# Substitutions in a minibinder against NusB

The target was the transcription antitermination protein NusB from an Oscillospiraceae bacterium.

Target sequence: MAEKTITRREARELLLGLLFESEFRTDESYIEIYAASAEERLIPDDKYIKNAYYTIFEHKDKIDERIGKSANGWRADRLSKMSRSLLRLGAYEMMFESAIPFNVTINEVIELTKTYDDPKARTFINGVLNSMKSELEAEGVKKEERKK

Starting minibinder: MSKKTKKMLEKMDEEDLKQFLKFQSNSSTINFKWWVEVLKYLLENVTSEELKKILKVLLKKFEKKLEEEQ

Predicted complex (target, then binder):
């Protein structure tokens, strides 16, 4: 049995793939999608991937509402499926991962954007995530301090 | 390849497919057999000549990797 052997960056890539595929499997529950994809694609048994995927869809309305607020000035029909997936991953980390600094999430999502999305999406996604950081900070959301 | 995977792929337009195919090249995927099945299915079902060219290149890449593993 394989133990966890992947980096957090690799886990984010696999999570992004699941999020993107979910856009095309709307007649299945997210639990069914995760189980089938993990088996068929040999996704490692990784707590970050499973917890993130489940949390995103358990709180989908809250996450999407945050994205819509932070993307003020953009219409919903202008979000591609890939951009929406990237923003859901980013929003998940900002809202639910207390140990991941905001700027780490922004940097990692921008690197994924460079690889997987249209080049012109980078400025938009960066803007949305920075707005989201500012909004969450104004609402009192704080990330855990690193221990030394 | 599962019926659910075929159904998923059938819902993708050309831009969706191009983005989806990036996951084979930039991830630590180890399921080469699955990708070969996906690529063959897509090659039989897409009409875009640009996409066919991409699929043929990728299919040769993965078929070679499968042969090297045998």
């Amino acid at each position: 049995m394989a133990e966890k052997t992947i980096t957090r960056r690799e886990a984010r890539e696999l999570l992004l793939g699941l999020l993107f595929e979910s856009e095309f499997r709307t007649d299945e529950s997210y639990i069914e999608i995760y189980a089938a994809s993990a088996e068929e694609r040999l996704i490692p048994d990784d707590k970050y991937i499973k917890n993130a995927y489940y949390t995103i869809f358990e709180h989908k309305d809250k996450i999407d509402e945050r994205i819509g607020k932070s993307a003020n000035g953009w219409r919903a029909d202008r979000l591609s499926k890939m951009s929406r997936s990237l923003l859901r991953l980013g929003a998940y980390e900002m809202m639910f991962e207390s140990a991941i600094p905001f700027n780490v999430t922004i940097n990692e999502v921008i690197e994924l954007t460079k690889t997987y999305d249209d080049p012109k999406a980078r400025t938009f996604i960066n803007g949305v995530l920075n707005s989201m950081k500012s909004e969450l900070e104004a609402e009192g959301v704080k990330k855990e301090e690193r221990k030394k | 390849m599962s019926k659910k995977t075929k159904k998923m792929l059938e819902k993708m337009d050309e831009e969706d497919l191009k983005q989806f195919l990036k996951f084979q090249s930039n991830s630590s995927t180890i399921n080469f057999k699955w990708w070969v099945e996906v690529l063959k299915y897509l090659l039989e079902n897409v009409t875009s000549e640009e996409l066919k060219k991409i699929l043929k290149v990728l299919l040769k890449k993965f078929e070679k990797k499968l042969e090297e593993e045998q």

Every structure and outcome described here was predicted by computation, and none was measured.

## Contacts with NusB Glu40 and Lys81

The first variant changed binder serine 2 to glycine and aspartate 16 to lysine. Ser2 had hydrogen-bonded to NusB Glu40, while Asp16 lay against NusB Phe24 and formed a salt bridge with Lys81. The variant scored below the starting design, which remained the parent. Gly2 made no stable contact, and Lys16 rested against the target's Phe20, Phe24 and Lys81. Lost hydrogen bonding or the pairing of like charges could have been responsible.

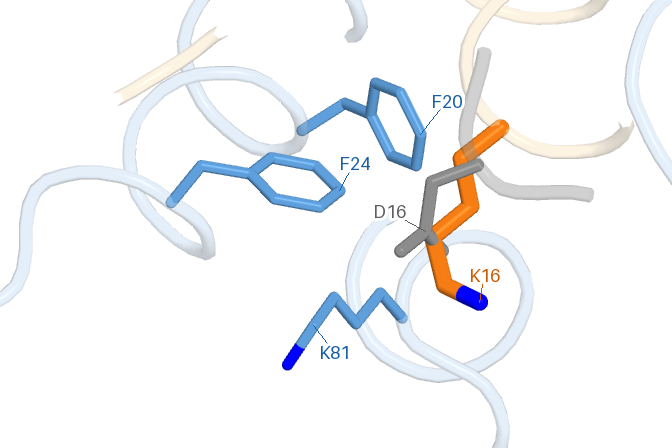
Aspartate 16 to lysine near NusB Phe20, Phe24 and Lys81, with the old side chain gray, the new one orange and target residues blue. Only one of the repeated predictions is pictured each time, with dashes for its possible hydrogen bonds; only those that persist from model to model count as bonds in the text.

Tryptophan 34 to asparagine, in the binder's third helix, replaced a ring that had covered NusB Glu40 and Arg41 and hydrogen-bonded to Glu40. Predicted binding was reduced. Asn34 only grazed Glu40, suggesting that the ring's contacts were useful in this parent.

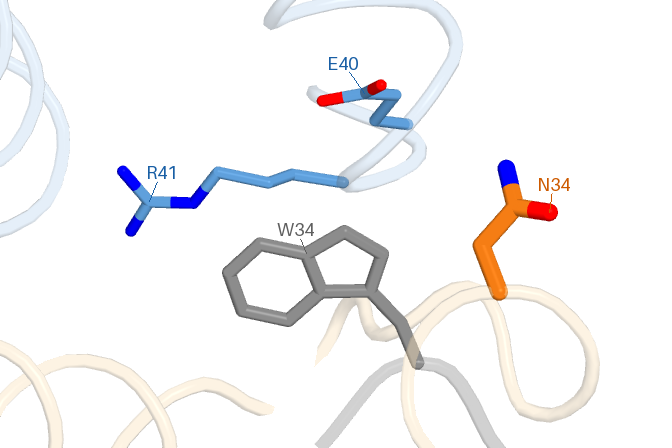
Tryptophan 34 to asparagine, with NusB Glu40 and Arg41.

Aspartate 16 to methionine and tryptophan 34 to phenylalanine altered the contacts with NusB Lys81 and Glu40 together. This variant ranked lower. Both new side chains kept their predecessors' neighbors, but the salt bridge and the ring's hydrogen bond were gone. Either loss may have outweighed new hydrogen bonds from binder Lys11, Gln19 and Lys22 to the target backbone.

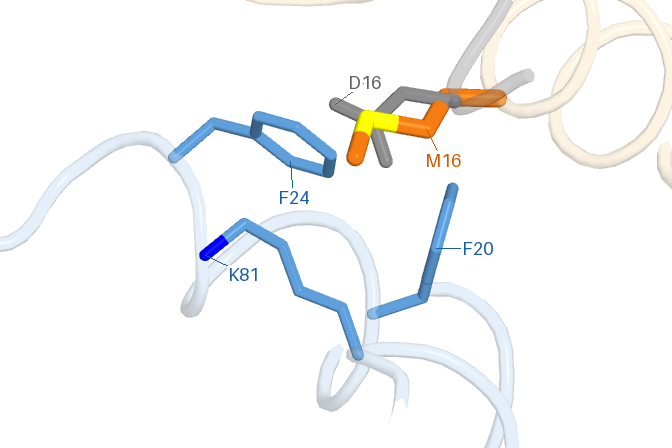
Aspartate 16 to methionine, with NusB Phe20, Phe24 and Lys81.

Aspartate 16 to tyrosine, in the second helix, replaced the partner of NusB Lys81 on its own. Predicted binding was essentially unchanged, and the parent was kept. Tyr16 met the target's Phe20, Phe24 and Lys81 and hydrogen-bonded to the Lys81 backbone. The salt bridge therefore appeared dispensable.

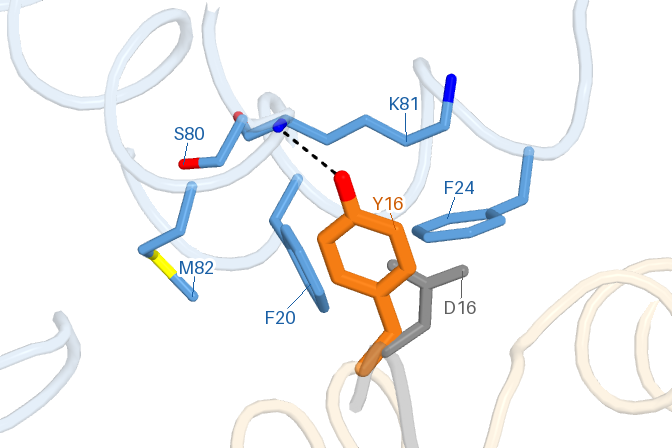
Aspartate 16 to tyrosine, with NusB Phe20, Phe24, Ser80, Lys81 and Met82.

## The central loop and second helix

Serine 28 to proline changed a binder loop residue that had hydrogen-bonded to NusB Glu10. Predicted affinity increased, and the variant became the parent. Pro28 nestled against the target's Glu10, Glu13 and Leu14, while binder Thr29 and Lys22 gained hydrogen bonds to the backbones of NusB Arg41 and Thr115, respectively. Proline restricts backbone motion, so it may have steadied the loop while adding nonpolar contact.

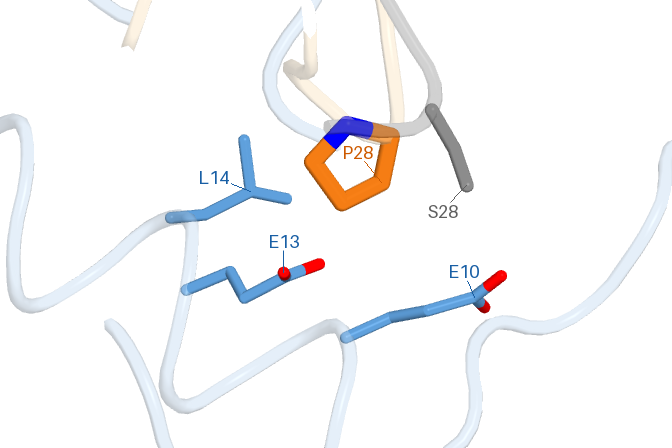
Serine 28 to proline, with NusB Glu10, Glu13 and Leu14.

Aspartate 16 to glutamate lengthened the acid lying by NusB Phe24 and Lys81. The variant ranked level with the parent and was not retained. Glu16 preserved the salt bridge and also reached the target's Phe20, apparently to little benefit.

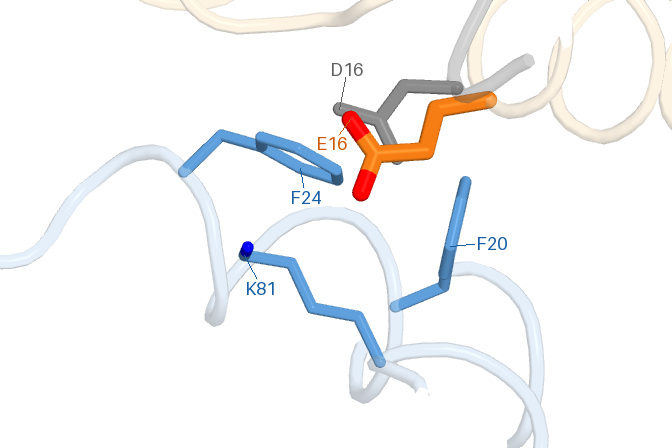
Aspartate 16 to glutamate, with NusB Phe20, Phe24 and Lys81.

Lysine 7 to threonine was paired with lysine 22 to glutamate. Binder Lys7 had formed a salt bridge with NusB Asp27, and Lys22 had touched Tyr116 and bonded to the Thr115 backbone. Predicted affinity held about steady, leaving the parent in place. Thr7 had no lasting partner and Glu22 kept only the Tyr116 contact, so neither polar interaction seemed essential.

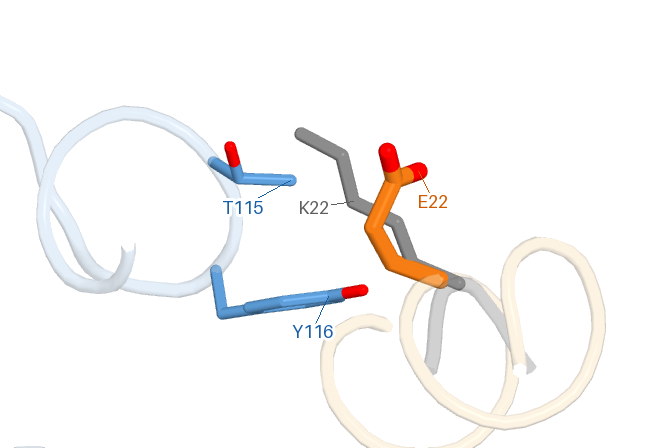
Lysine 22 to glutamate, with NusB Thr115 and Tyr116.

Proline 28 to valine and tryptophan 34 to glutamate replaced the rings lying against NusB Glu10, Glu13 and Leu14 and against Glu40 and Arg41, respectively. The pair scored below the parent. Val28 lost touch with Glu13, and Glu34 placed a negative charge close to Glu40. A looser loop, repulsion or both might account for the decline.

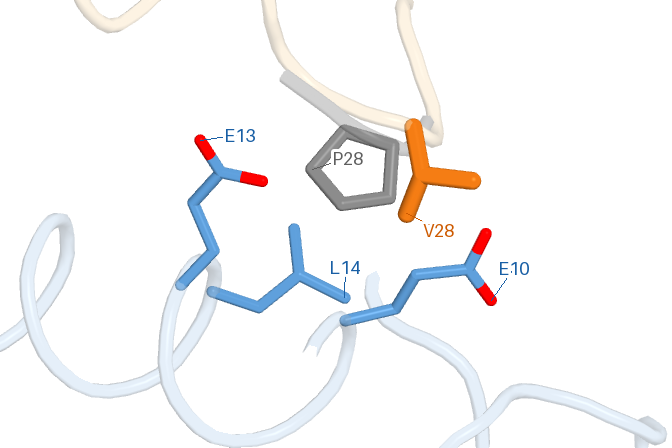
Proline 28 to valine, with NusB Glu10, Glu13 and Leu14.

## The first helix and the surface around NusB Phe20

Lysine 4 to tyrosine and lysine 7 to tyrosine replaced first-helix residues that had formed salt bridges with NusB Glu28 and Asp27, respectively. Predicted affinity decreased. Tyr4 still touched Glu28, whereas Tyr7 found no stable partner. Since removing Lys7 had been tolerated earlier, the likelier cause was losing the charge at position 4, or both charges at once.

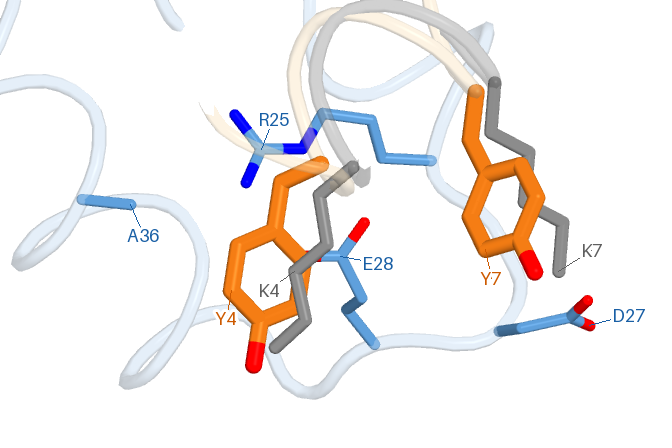
Lysine 4 to tyrosine and lysine 7 to tyrosine, with NusB Arg25, Asp27, Glu28 and Ala36.

The next variant carried threonine 5 to isoleucine and asparagine 26 to glutamine. Binder Thr5 had hydrogen-bonded to NusB Glu40, and Asn26 had only brushed Tyr116. It ranked lower than the parent. Gln26 gained a hydrogen bond to Tyr116, but Ile5 made only marginal contact with the target's Arg25 and Glu40, and binder Lys4 lost its salt bridge. The first helix may have been less well anchored, though the substitutions were not tested separately.

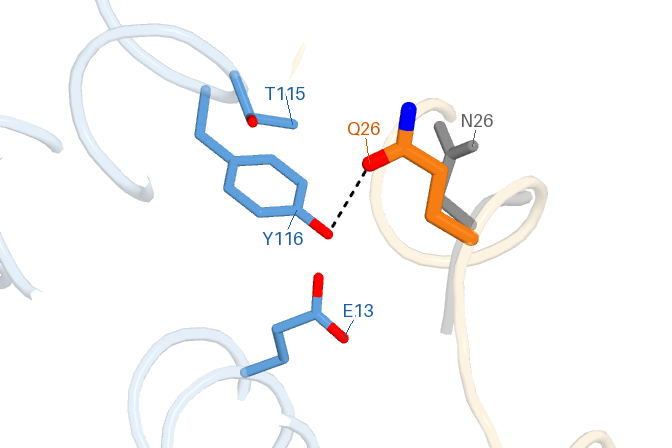
Asparagine 26 to glutamine, with NusB Glu13, Thr115 and Tyr116.

Aspartate 16 to alanine accompanied glutamine 24 to lysine. Asp16 had contacted NusB Phe24 and Lys81, while binder Gln24 had scarcely reached Arg41. With predicted binding about the same, the parent stayed. Ala16 touched only Phe24 and binder Lys24 made no stable contact, again suggesting that the Lys81 salt bridge contributed little.

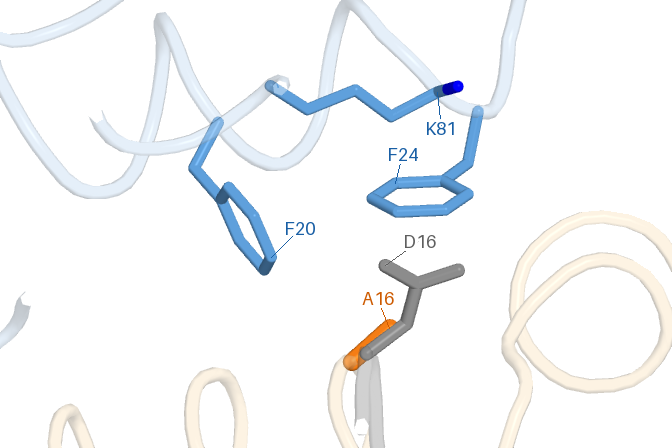
Aspartate 16 to alanine, with NusB Phe20, Phe24 and Lys81.

Lysine 7 to arginine was combined with phenylalanine 23 to methionine. Lys7 had paired with NusB Asp27, and binder Phe23 had rested against Glu13, Leu16, Gly17 and Tyr116. This variant scored above the parent and replaced it. Arg7 kept the salt bridge, and Met23 contacted the target's Leu16, Gly17, Phe20, Met82 and Tyr116. Binder Gln19 also bonded to the Tyr116 backbone. Flexible methionine may have fitted this hydrophobic patch better than a rigid ring. However, Phe23 had reached the same residues in earlier designs, and neither substitution was tested alone.

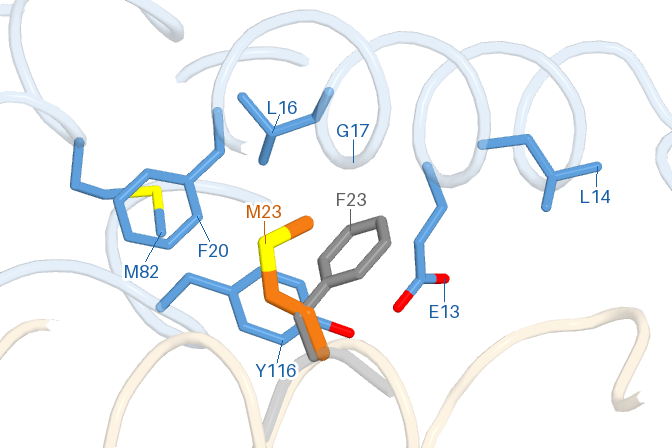
Phenylalanine 23 to methionine, with NusB Glu13, Leu14, Leu16, Gly17, Phe20, Met82 and Tyr116.

## The surfaces around NusB Glu40 and Glu28

The substitutions asparagine 31 to serine and tryptophan 34 to phenylalanine were made together. Binder Asn31 had hydrogen-bonded to the NusB Glu40 backbone and touched Leu42, while Trp34 lay over Glu40 and Arg41. Predicted binding was reduced. Ser31 retained only Leu42 and Phe34 only Glu40, so the smaller pair probably covered this surface less effectively.

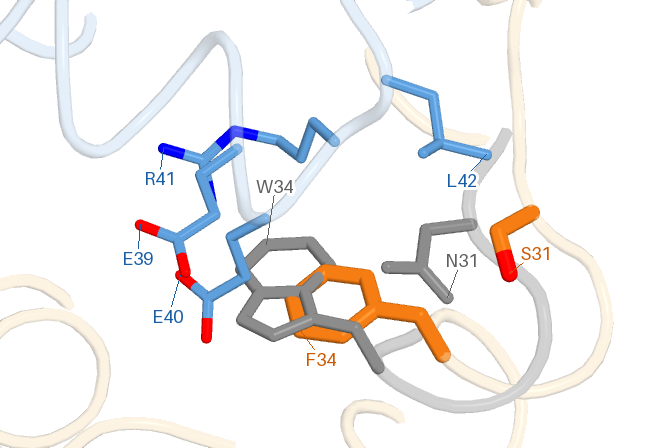
Asparagine 31 to serine and tryptophan 34 to phenylalanine, with NusB Glu39, Glu40, Arg41 and Leu42.

Lysine 4 to arginine and lysine 11 to arginine modified the binder's contacts with NusB Glu28 and Phe24, respectively. The variant scored about even with the parent and was set aside. Arg11 added a salt bridge to the target's Asp27 and a hydrogen bond to the Phe24 backbone. Arg4 kept the Glu28 salt bridge but approached NusB Arg25, where repulsion may have offset any gain.

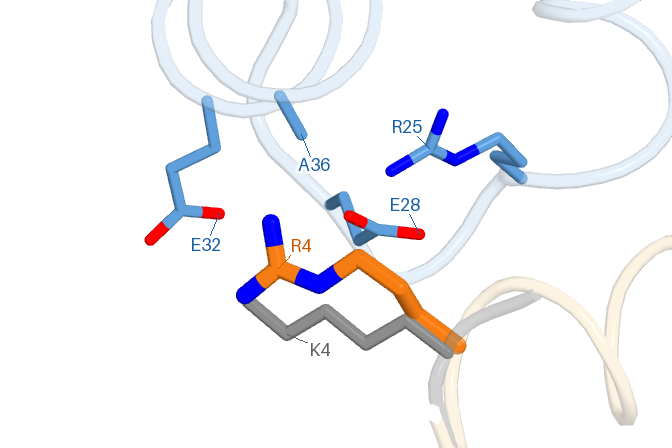
Lysine 4 to arginine, with NusB Arg25, Glu28, Glu32 and Ala36.

Lysine 4 to arginine was then paired with aspartate 16 to glutamate, changing the partners of NusB Glu28 and Lys81. Predicted affinity again changed little, and the parent was kept. Both salt bridges survived, with Arg4 close to the target's Arg25 and Glu16 reaching Phe20. Longer side chains of the same charge seemed to offer no advantage.

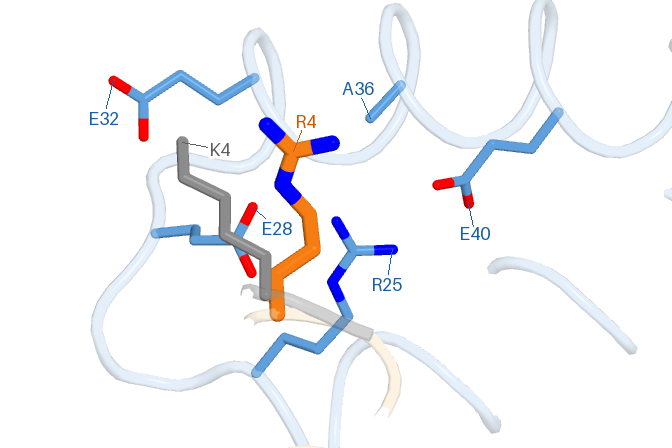
Lysine 4 to arginine, with NusB Arg25, Glu28, Glu32, Ala36 and Glu40.

## The hydrophobic patch and adjoining loop

Methionine 23 to leucine was made with tryptophan 34 to aspartate. Met23 had occupied the patch around NusB Leu16 and Phe20, and Trp34 had covered Glu40 and Arg41. Predicted binding was essentially unchanged, so neither was carried forward. Leu23 kept all of methionine's contacts, while Asp34 hardly reached Glu40 and binder Asn31 lost its hold on that residue. New hydrogen bonds from binder Gln24 to NusB Glu21 and Arg41 may have compensated, but the contacts did not clearly explain why losing tryptophan was tolerated here.

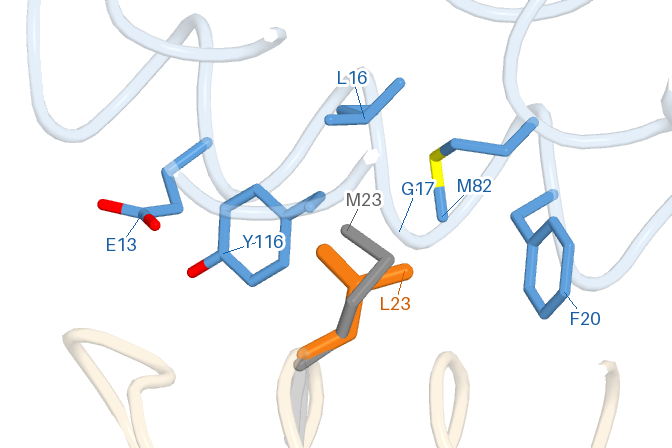
Methionine 23 to leucine, with NusB Glu13, Leu16, Gly17, Phe20, Met82 and Tyr116.

Glutamine 24 to threonine and proline 28 to glutamate altered a faint contact with NusB Arg41 and the loop contact with Glu10, Glu13 and Leu14. The variant ranked far below the parent. Thr24 had no stable partner, and binder Glu28 touched only the like-charged Glu10. Binder Gln19 and Lys22 also lost their hydrogen bonds to the target backbone. Repulsion and the loss of proline were the likeliest causes, since an earlier replacement of Gln24 had been tolerated, although neither substitution was isolated.

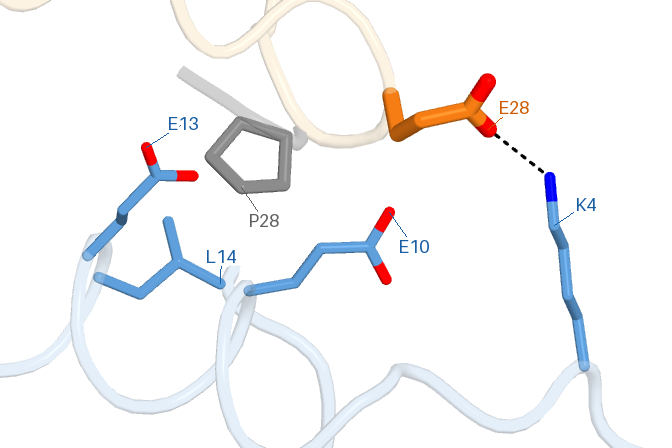
Proline 28 to glutamate, with NusB Lys4, Glu10, Glu13 and Leu14.

## What the predictions favored against NusB

The best design carried serine 28 to proline, lysine 7 to arginine and phenylalanine 23 to methionine. It ranked higher than the starting design, and its interface was predicted with confidence.

Final minibinder: MSKKTKRMLEKMDEEDLKQFLKMQSNSPTINFKWWVEVLKYLLENVTSEELKKILKVLLKKFEKKLEEEQ

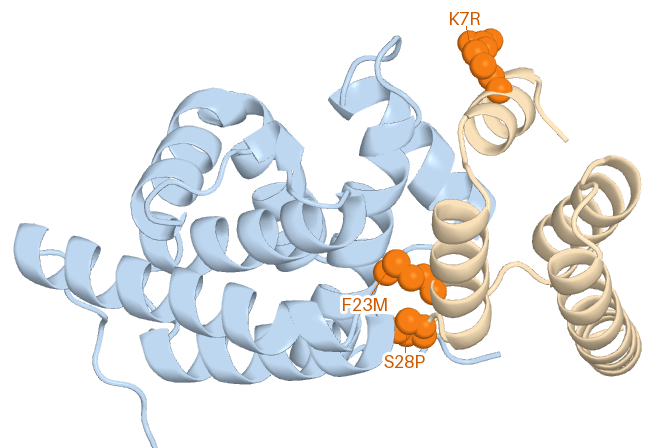
The final complex, with NusB pale blue, the binder pale orange and side chains that differ from the start as orange spheres.

The predictions most clearly favored proline at binder position 28, against NusB Glu10, Glu13 and Leu14. They also favored methionine, or possibly leucine, at position 23 in the patch formed by the target's Leu16, Gly17, Phe20, Met82 and Tyr116, although methionine's gain was seen only together with Arg7.

Around NusB Glu40, the preferred binder residues were hydrogen-bonding Thr5 and Asn31 and the large ring of Trp34, though one variant lost both the ring and the Asn31 bond without penalty. Positive side chains at binder positions 4 and 7 suited the target's Glu28 and Asp27, with position 7 appearing less critical. Position 16 accepted acidic, aromatic and small residues.

The predictions argued chiefly against an acid at position 28, beside NusB Glu10. On evidence from paired substitutions, they also disfavored removing both positive charges at positions 4 and 7, glutamate at position 34 and lysine at position 16. Extra contacts alone often left predicted binding no better.